Student: Which surface of the target does this minibinder cover? The target is a DUF2267 domain-containing protein from Micrococcales.

Target sequence: MQFDQFVDLVAKRANVPPSRAQTLTYDTLRTLAERISGGEARDLAAQLPAELKPMLSELVEENAEDFDVDEFVRRLAERAGVNEEAAREAARAVMVTLREAVSPGEWDEITSQLSADYNELVGPAAT

Starting binder: MAKKVKKKVKKVKNEKLTNEEAFELGAEIGRELAEEVESEEELEELVEIAEEAGEELLKRGILTAGSIPSFAFGVFVIVKLKLEKKRKQ

Folding the sequences together gives this model.
């Protein structure tokens, strides 16, 4: 999946302009990079277009922080300068698009590092 | 920040860039300007400057309307990453 295709899907799914979708994608992937191991963040980046690699490969935190979906949303909201409801919508849009952009094996690796409360963002109901 | 962006853009070769090359050009400019940006407001200002510079690169045939967003995003990504690093210290 190319960068402009990724952004267009996020924009449609989150009901935002493409420029907002770019920055929300940045903020969501940065928050995800904090929640998953540095090794997994690099593996994820390898399957993404060049424009999306830096937020997962630069400033890498080798040890995953262990926080729940509510803290994920709070961090995203703070990064993006939006309320938590908007952050949940953005996170769902980005994570659904990410699932489509990567191999099923890579998606399974990412979700294996997430606790069950993350199903609101990555589970079948999130689509 | 506008003067430095214009200076860098002026030195770019008149060769059409791919979207990925446009992103990397933006990233390069972002690396040079990151020390001058200390707030989200200054980042927003820099991104606007980058979009205007992208229009100049479009007129020179270096970018297309489709690659200006990639160029501006390169600036945004690199500077935002540096701001996040500063805030964690």
């Amino acid at each position: 999946m190319q960068f402009d295709q990724f952004v267009d899907l996020v924009a449609k799914r989150a009901n935002v302009p493409p420029s907002r979708a770019q920055t929300l994608t940045y903020d969501t992937l940065r928050t995800l990079a904090e929640r998953i191991s540095g090794g997994e963040a690099r593996d994820l980046a390898a399957q993404l277009p060049a424009e999306l690699k830096p937020m997962l490969s630069e400033l890498v935190e080798e040890n995953a922080e262990d926080f729940d979906v509510d803290e994920f949303v709070r961090r995203l909201a703070e990064r993006a300068g939006v309320n938590e409801e908007a952050a949940r919508e953005a996170a769902r849009a980005v994570m659904v698009t990410l699932r489509e952009a990567v191999s099923p094996g890579e998606w399974d690796e990412i979700t294996s590092q997430l606790s069950a409360d993350y199903n609101e963002l990555v589970g079948p109901a999130a689509t | 920040m506008a003067k430095k962006v214009k200076k860098k853009v002026k030195k770019v070769k008149n060769e059409k860039l791919t979207n990925e090359e446009a992103f990397e050009l933006g990233a390069e400019i972002g690396r040079e300007l990151a020390e001058e940006v200390e707030s989200e407001e200054e980042l927003e200002e820099l991104v606007e400057i980058a979009e205007e510079a992208g229009e100049e690169l479009l007129k020179r045939g270096i970018l297309t309307a489709g690659s200006i967003p990639s160029f501006a995003f390169g600036v945004f990504v690199i500077v935002k990453l540096k701001l996040e690093k500063k805030r964690k210290q």

Tutor: It covers a mostly helical face. The binder's fourth helix lies across the target's F3, Q22, T23, Y26, P54, M55 and L59, with charged residues such as R30, E61 and R79 alongside. Its second helix touches the target's A50, E51 and P54. All the structures and binding effects here are inferred by computation, not observed. Each variant is compared with the incumbent, the best design so far.

Student: What does K82R do? The binder's K82 is on the fourth helix and makes no lasting contact with the target.

Tutor: The mutation is predicted to be neutral. Arginine keeps the positive charge and finds no partner on the target either. The starting design remains the incumbent.

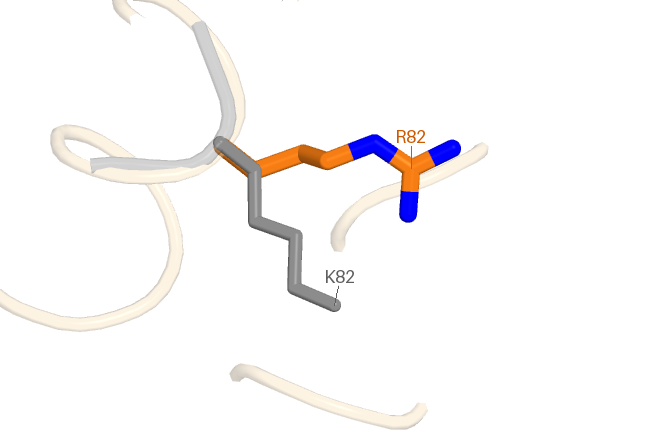
K82R, with no target residue near enough to draw; close-ups show the old side chain in gray, the new in orange and target residues in blue. Dashes in these pictures mark polar contacts in a single prediction; a bond that most other predictions lack is treated as absent in the text.

Student: And S70R? That serine, also on the fourth helix, only grazes the target's F3 and E51.

Tutor: This too is predicted to be neutral, so it is not kept. R70 packs against both residues and forms salt bridges with the target's D4 and E51. However, the binder's F23, F73 and L81 lose some packing, which may cancel the gain.

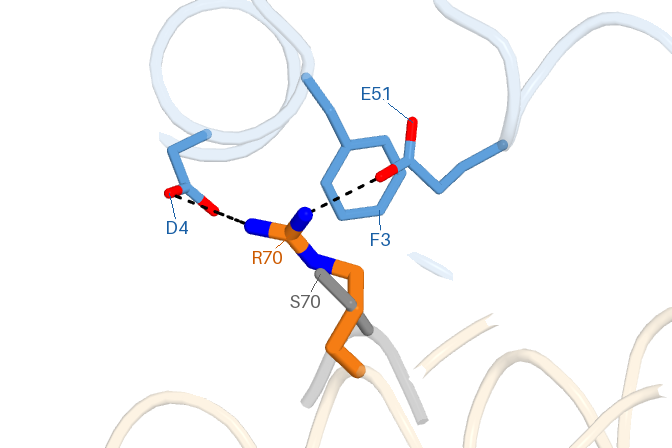
S70R with the target's F3, D4 and E51.

Student: K7E reverses a charge on the binder's first helix, where the lysine has no steady target contact.

Tutor: The predicted effect is neutral. The glutamate also stays clear of the target, probably too far away for its charge to matter.

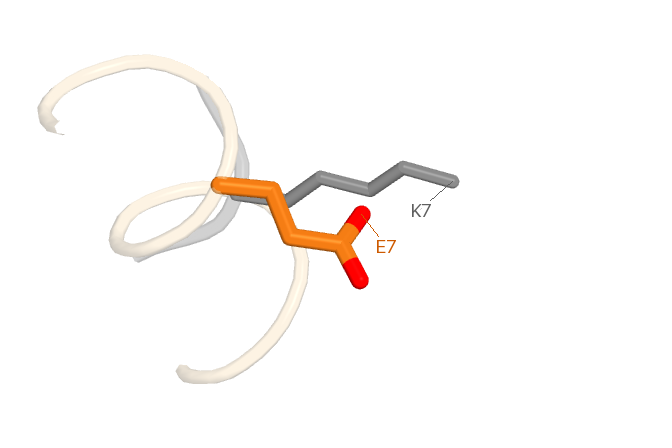
K7E, with no target residue within drawing range.

Student: How about V77I? The valine sits on the fourth helix against the target's Y26, P54 and M55.

Tutor: It is predicted to be strongly deleterious. Of those partners, isoleucine keeps only M55. The binder's L81 also loses its backbone hydrogen bond to Y26, and new contacts elsewhere don't compensate. The site seems so snug that an extra methylene shifts the helix.

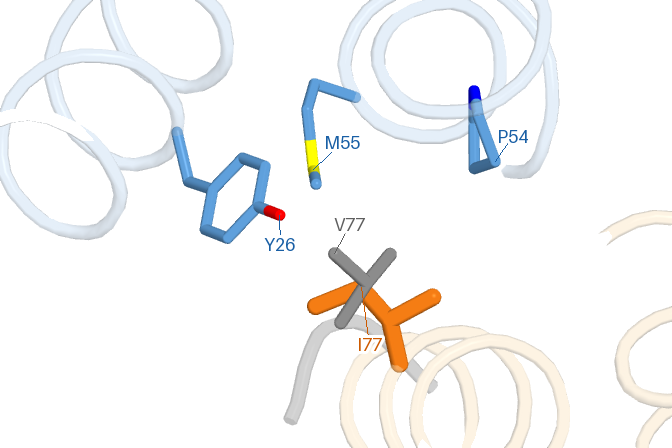
V77I with the target's Y26, P54 and M55.

Student: One helical turn along, the binder's K80 packs against the target's Y26. What happens with K80L?

Tutor: The prediction is strongly deleterious. Leucine makes no steady target contact, and the binder's F73 comes away from the target's F3, Q22 and E51. Lysine's long, flexible chain may lie along the tyrosine ring in a way that a shorter, branched one cannot.

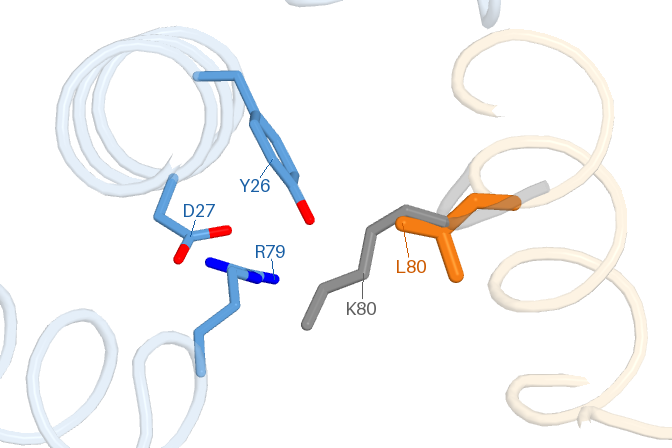
K80L with the target's Y26, D27 and R79.

Student: Suppose K80R comes with L81V. Besides the lysine's contact, L81 packs against the target's Y26, R30, P54, E58 and L59, and its backbone hydrogen-bonds to Y26.

Tutor: Together they are predicted to be highly deleterious. R80 still lies on Y26 and adds a salt bridge to the target's D27, but V81 retains only its packing with Y26 and L59. Valine's shorter reach is a plausible cause, though the pair leaves each mutation's share unknown.

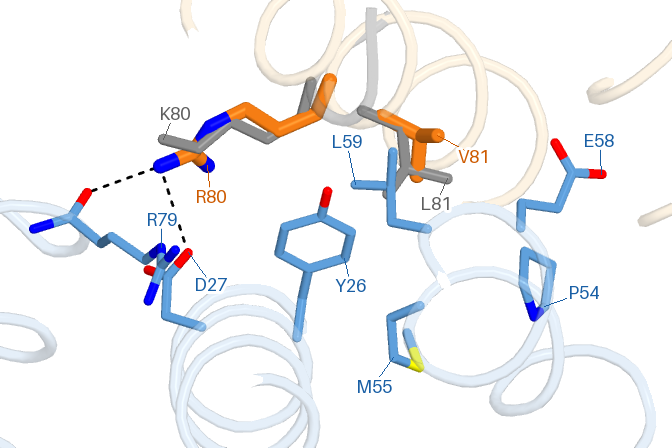
K80R and L81V with target residues including Y26, D27, P54 and L59.

Student: Near the binder's C-terminus, K88 forms a salt bridge with the target's E61 but sits close to the positive R30. What about K88I?

Tutor: That is predicted to be deleterious. Isoleucine makes no lasting target contact, so the attraction and the repulsion both go. A hydrophobic side chain may be poorly suited to this charged rim.

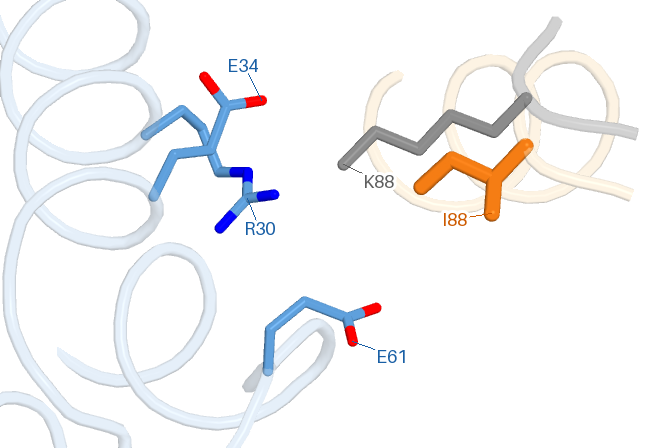
K88I with the target's R30, E34 and E61.

Student: What if S70Y is paired with L81P? The serine brushes the target's F3 and E51, while the leucine spans Y26 and its neighbours.

Tutor: The pair is predicted to be severely deleterious, and the binder cannot be placed reliably. Proline lacks the amide hydrogen a helix needs and could distort this one, but a contribution from the tyrosine cannot be excluded.

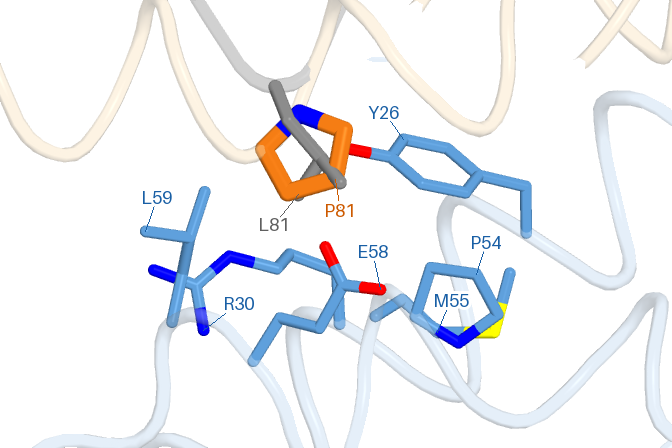
L81P with target residues including Y26, R30 and P54.

Student: Consider E20N with E84Q. E20, on the second helix, touches the target's A50. E84, on the fourth, packs against Y26 and forms salt bridges with R30 and R79, near the like-charged D27.

Tutor: This variant is predicted to be strongly deleterious, with no dependable binding arrangement. Glutamine has glutamate's shape without its charge, so weaker attraction to the arginines is a reasonable guess. E20N could matter too.

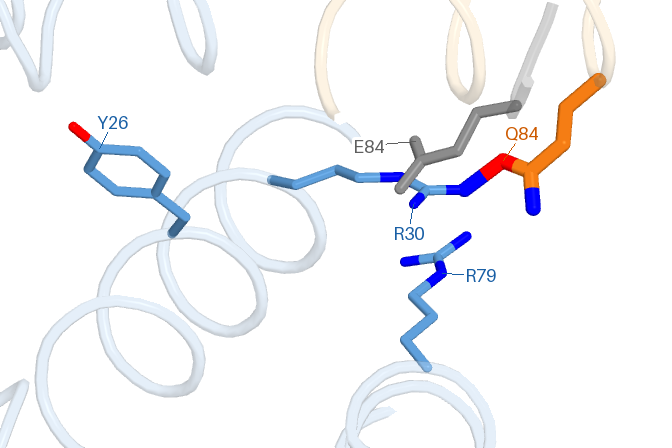
E84Q with the target's Y26, R30 and R79.

Student: And K80V with L81Q? Both original binder residues lie against the target's Y26.

Tutor: A strongly deleterious effect is predicted, and the binder's position is too uncertain to read contacts from. Valine shortens one side chain while glutamine makes the other polar, and either could weaken packing around the tyrosine.

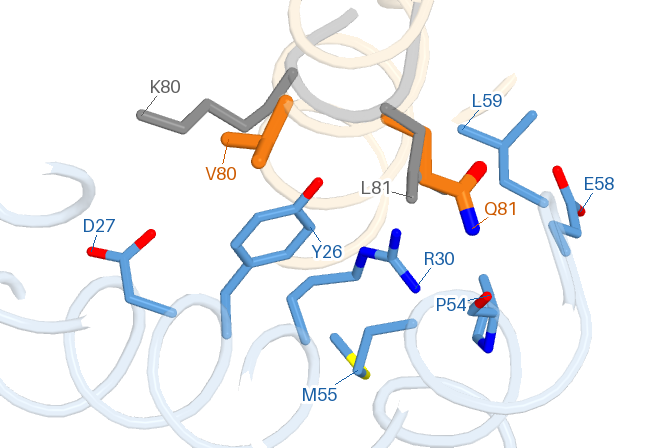
K80V and L81Q laid onto the earlier design's pose, with target residues including Y26, R30 and P54.

Student: V77L replaces the valine that rests on the target's Y26, P54 and M55. How does leucine fare?

Tutor: It is predicted to be highly deleterious, leaving no trustworthy model of the complex. Leucine and isoleucine branch differently but are both larger than valine, which suggests that space is the limit.

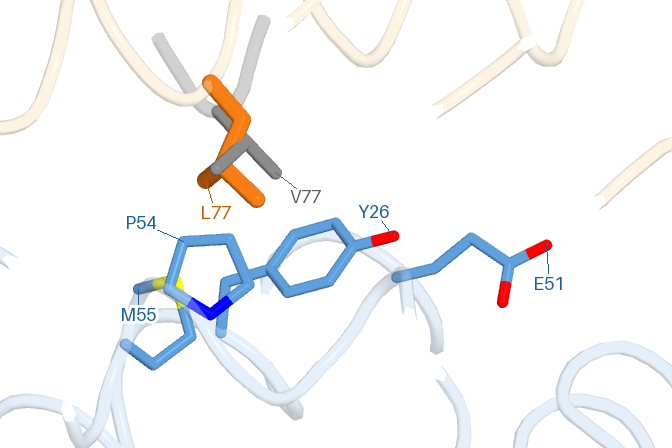
V77L with the target's Y26, E51, P54 and M55.

Student: Its neighbour on the binder, F76, packs against the target's T23 and Y26. What does F76W do?

Tutor: F76W is predicted to be beneficial, and this variant becomes the incumbent. Tryptophan touches the same residues, while the binder's F73 and L81 lose some packing. The contacts alone don't explain the gain, though the broader ring may cover T23 and Y26 more fully.

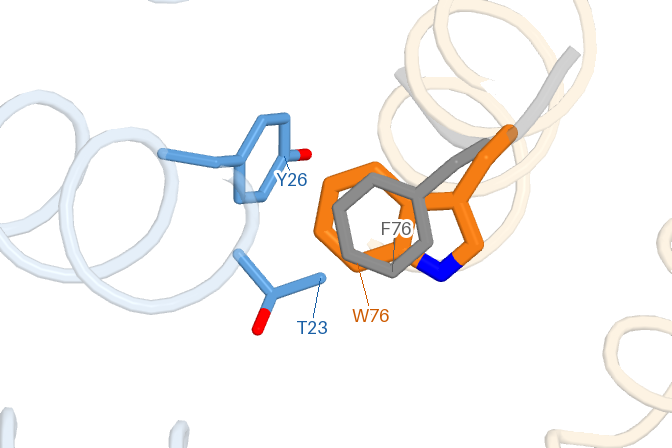
F76W with the target's T23 and Y26.

Student: On the second helix, the binder's F23 packs against the target's E51 and P54. What about F23L?

Tutor: The mutation is predicted to be severely deleterious, and no reliable placement emerges. Aromatic rings often stack well on proline, and the smaller leucine may not supply that flat surface. The incumbent keeps F23.

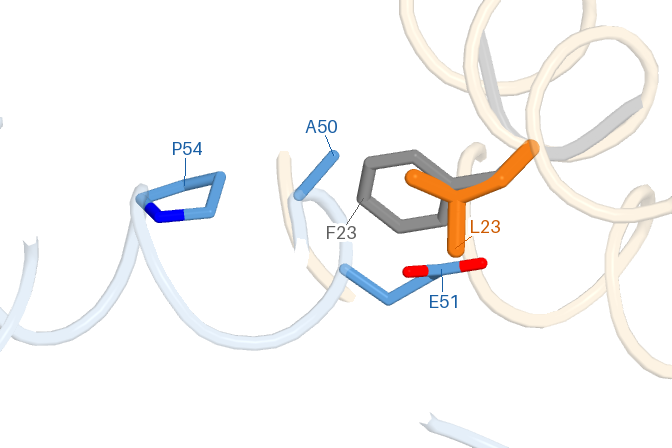
F23L laid onto the earlier design's pose, with the target's A50, E51 and P54.

Student: In the incumbent, F73 on the fourth helix touches the target's F3 and Q22. What is expected of F73W?

Tutor: It is predicted to be beneficial, so it joins F76W in a new incumbent. W73 keeps those contacts, reaches the target's T23, Y26 and E51, and hydrogen-bonds to the backbone of E51. The indole offers more surface and an NH donor that phenylalanine lacks, and both probably help.

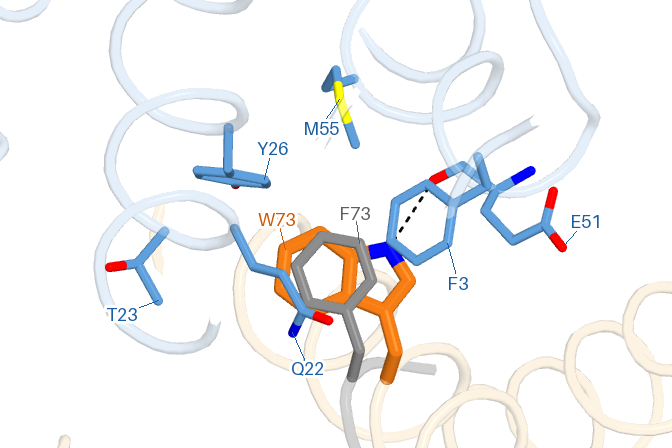
F73W with target residues including F3, Q22, T23, Y26 and E51.

Student: What about I29F together with S70R? In this incumbent, neither I29 on the second helix nor S70 contacts the target steadily.

Tutor: The combination is predicted to be beneficial, and both mutations are carried forward. R70 again packs against the target's F3 and E51 and forms salt bridges with D4 and E51, while F29 stays off the interface. S70R alone made no clear difference in the starting design, so the gain could come from F29, from R70 in its new surroundings, or from both.

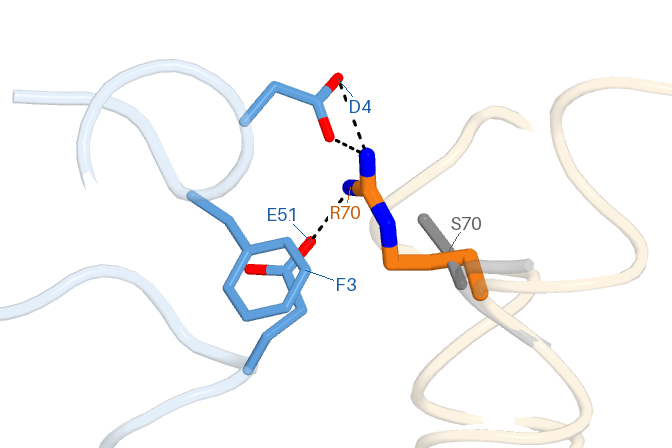
S70R in the variant with I29F, shown with the target's F3, D4 and E51.

Student: K88H replaces the binder lysine that pairs with the target's E61 and lies near R30. What follows?

Tutor: The change is predicted to be neutral, and the incumbent keeps lysine. Histidine loses the salt bridge and only skims the target's E34, so the bridge appears dispensable. Given the isoleucine result, polarity may matter more than charge here, although the backgrounds differ.

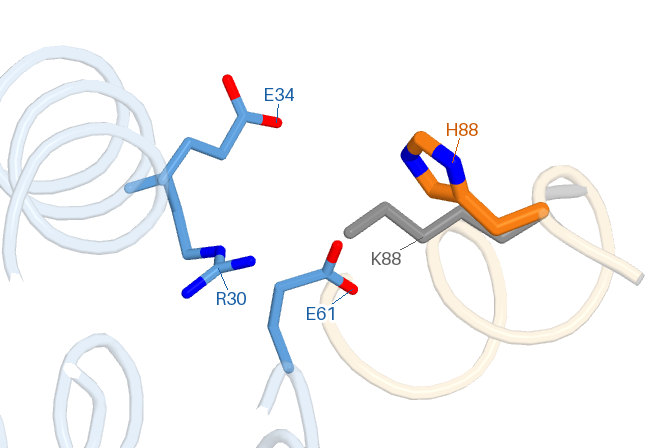
K88H with the target's R30, E34 and E61.

Student: And E20S with E84S? The binder's E20 touches the target's A50, and E84 now hydrogen-bonds to Y26 while forming salt bridges with R30 and R79.

Tutor: These are predicted to be deleterious together. S20 only brushes the target's E51, and S84 has just a faint contact with Y26. Losing the salt bridges would fit both this result and the E20N and E84Q pair, but neither position is changed alone.

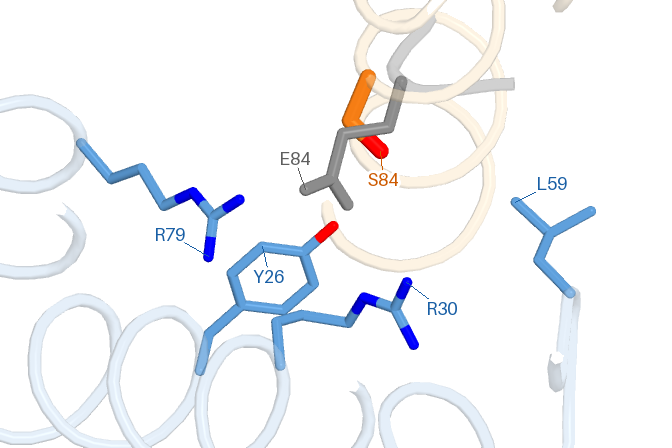
E84S with the target's Y26, R30, L59 and R79.

Student: Which design is best overall?

Tutor: The one carrying I29F, S70R, F73W and F76W. It is predicted to be far better than the start, with a confidently modelled interface.

Final binder: MAKKVKKKVKKVKNEKLTNEEAFELGAEFGRELAEEVESEEELEELVEIAEEAGEELLKRGILTAGSIPRFAWGVWVIVKLKLEKKRKQ

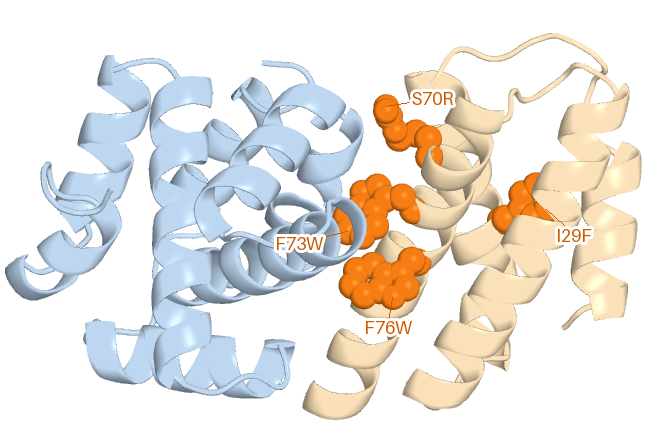
The final complex, with the target in pale blue, the binder in pale orange and side chains that differ from the start as orange spheres.

Student: So what does this target want from a binder?

Tutor: The predictions favor close packing around the target's Y26 and P54. On the binder, that means tryptophan at 73 and 76, a compact valine at 77, lysine at 80 along Y26, and phenylalanine at 23 against P54. Leucine at 81 spans the same patch, although its replacements all come with another mutation.

Around that patch, they favor keeping E84 facing the target's R30 and R79, along with E20, and a polar residue at 88. R70, facing the target's D4 and E51, is favored in company with F29. The swaps at binder positions 7 and 82 make little difference.

They argue against enlarging V77, putting leucine at 23 or 80, shortening L81 or making it polar, placing proline within the fourth helix, removing the charges at 20 and 84 together, and putting isoleucine at 88.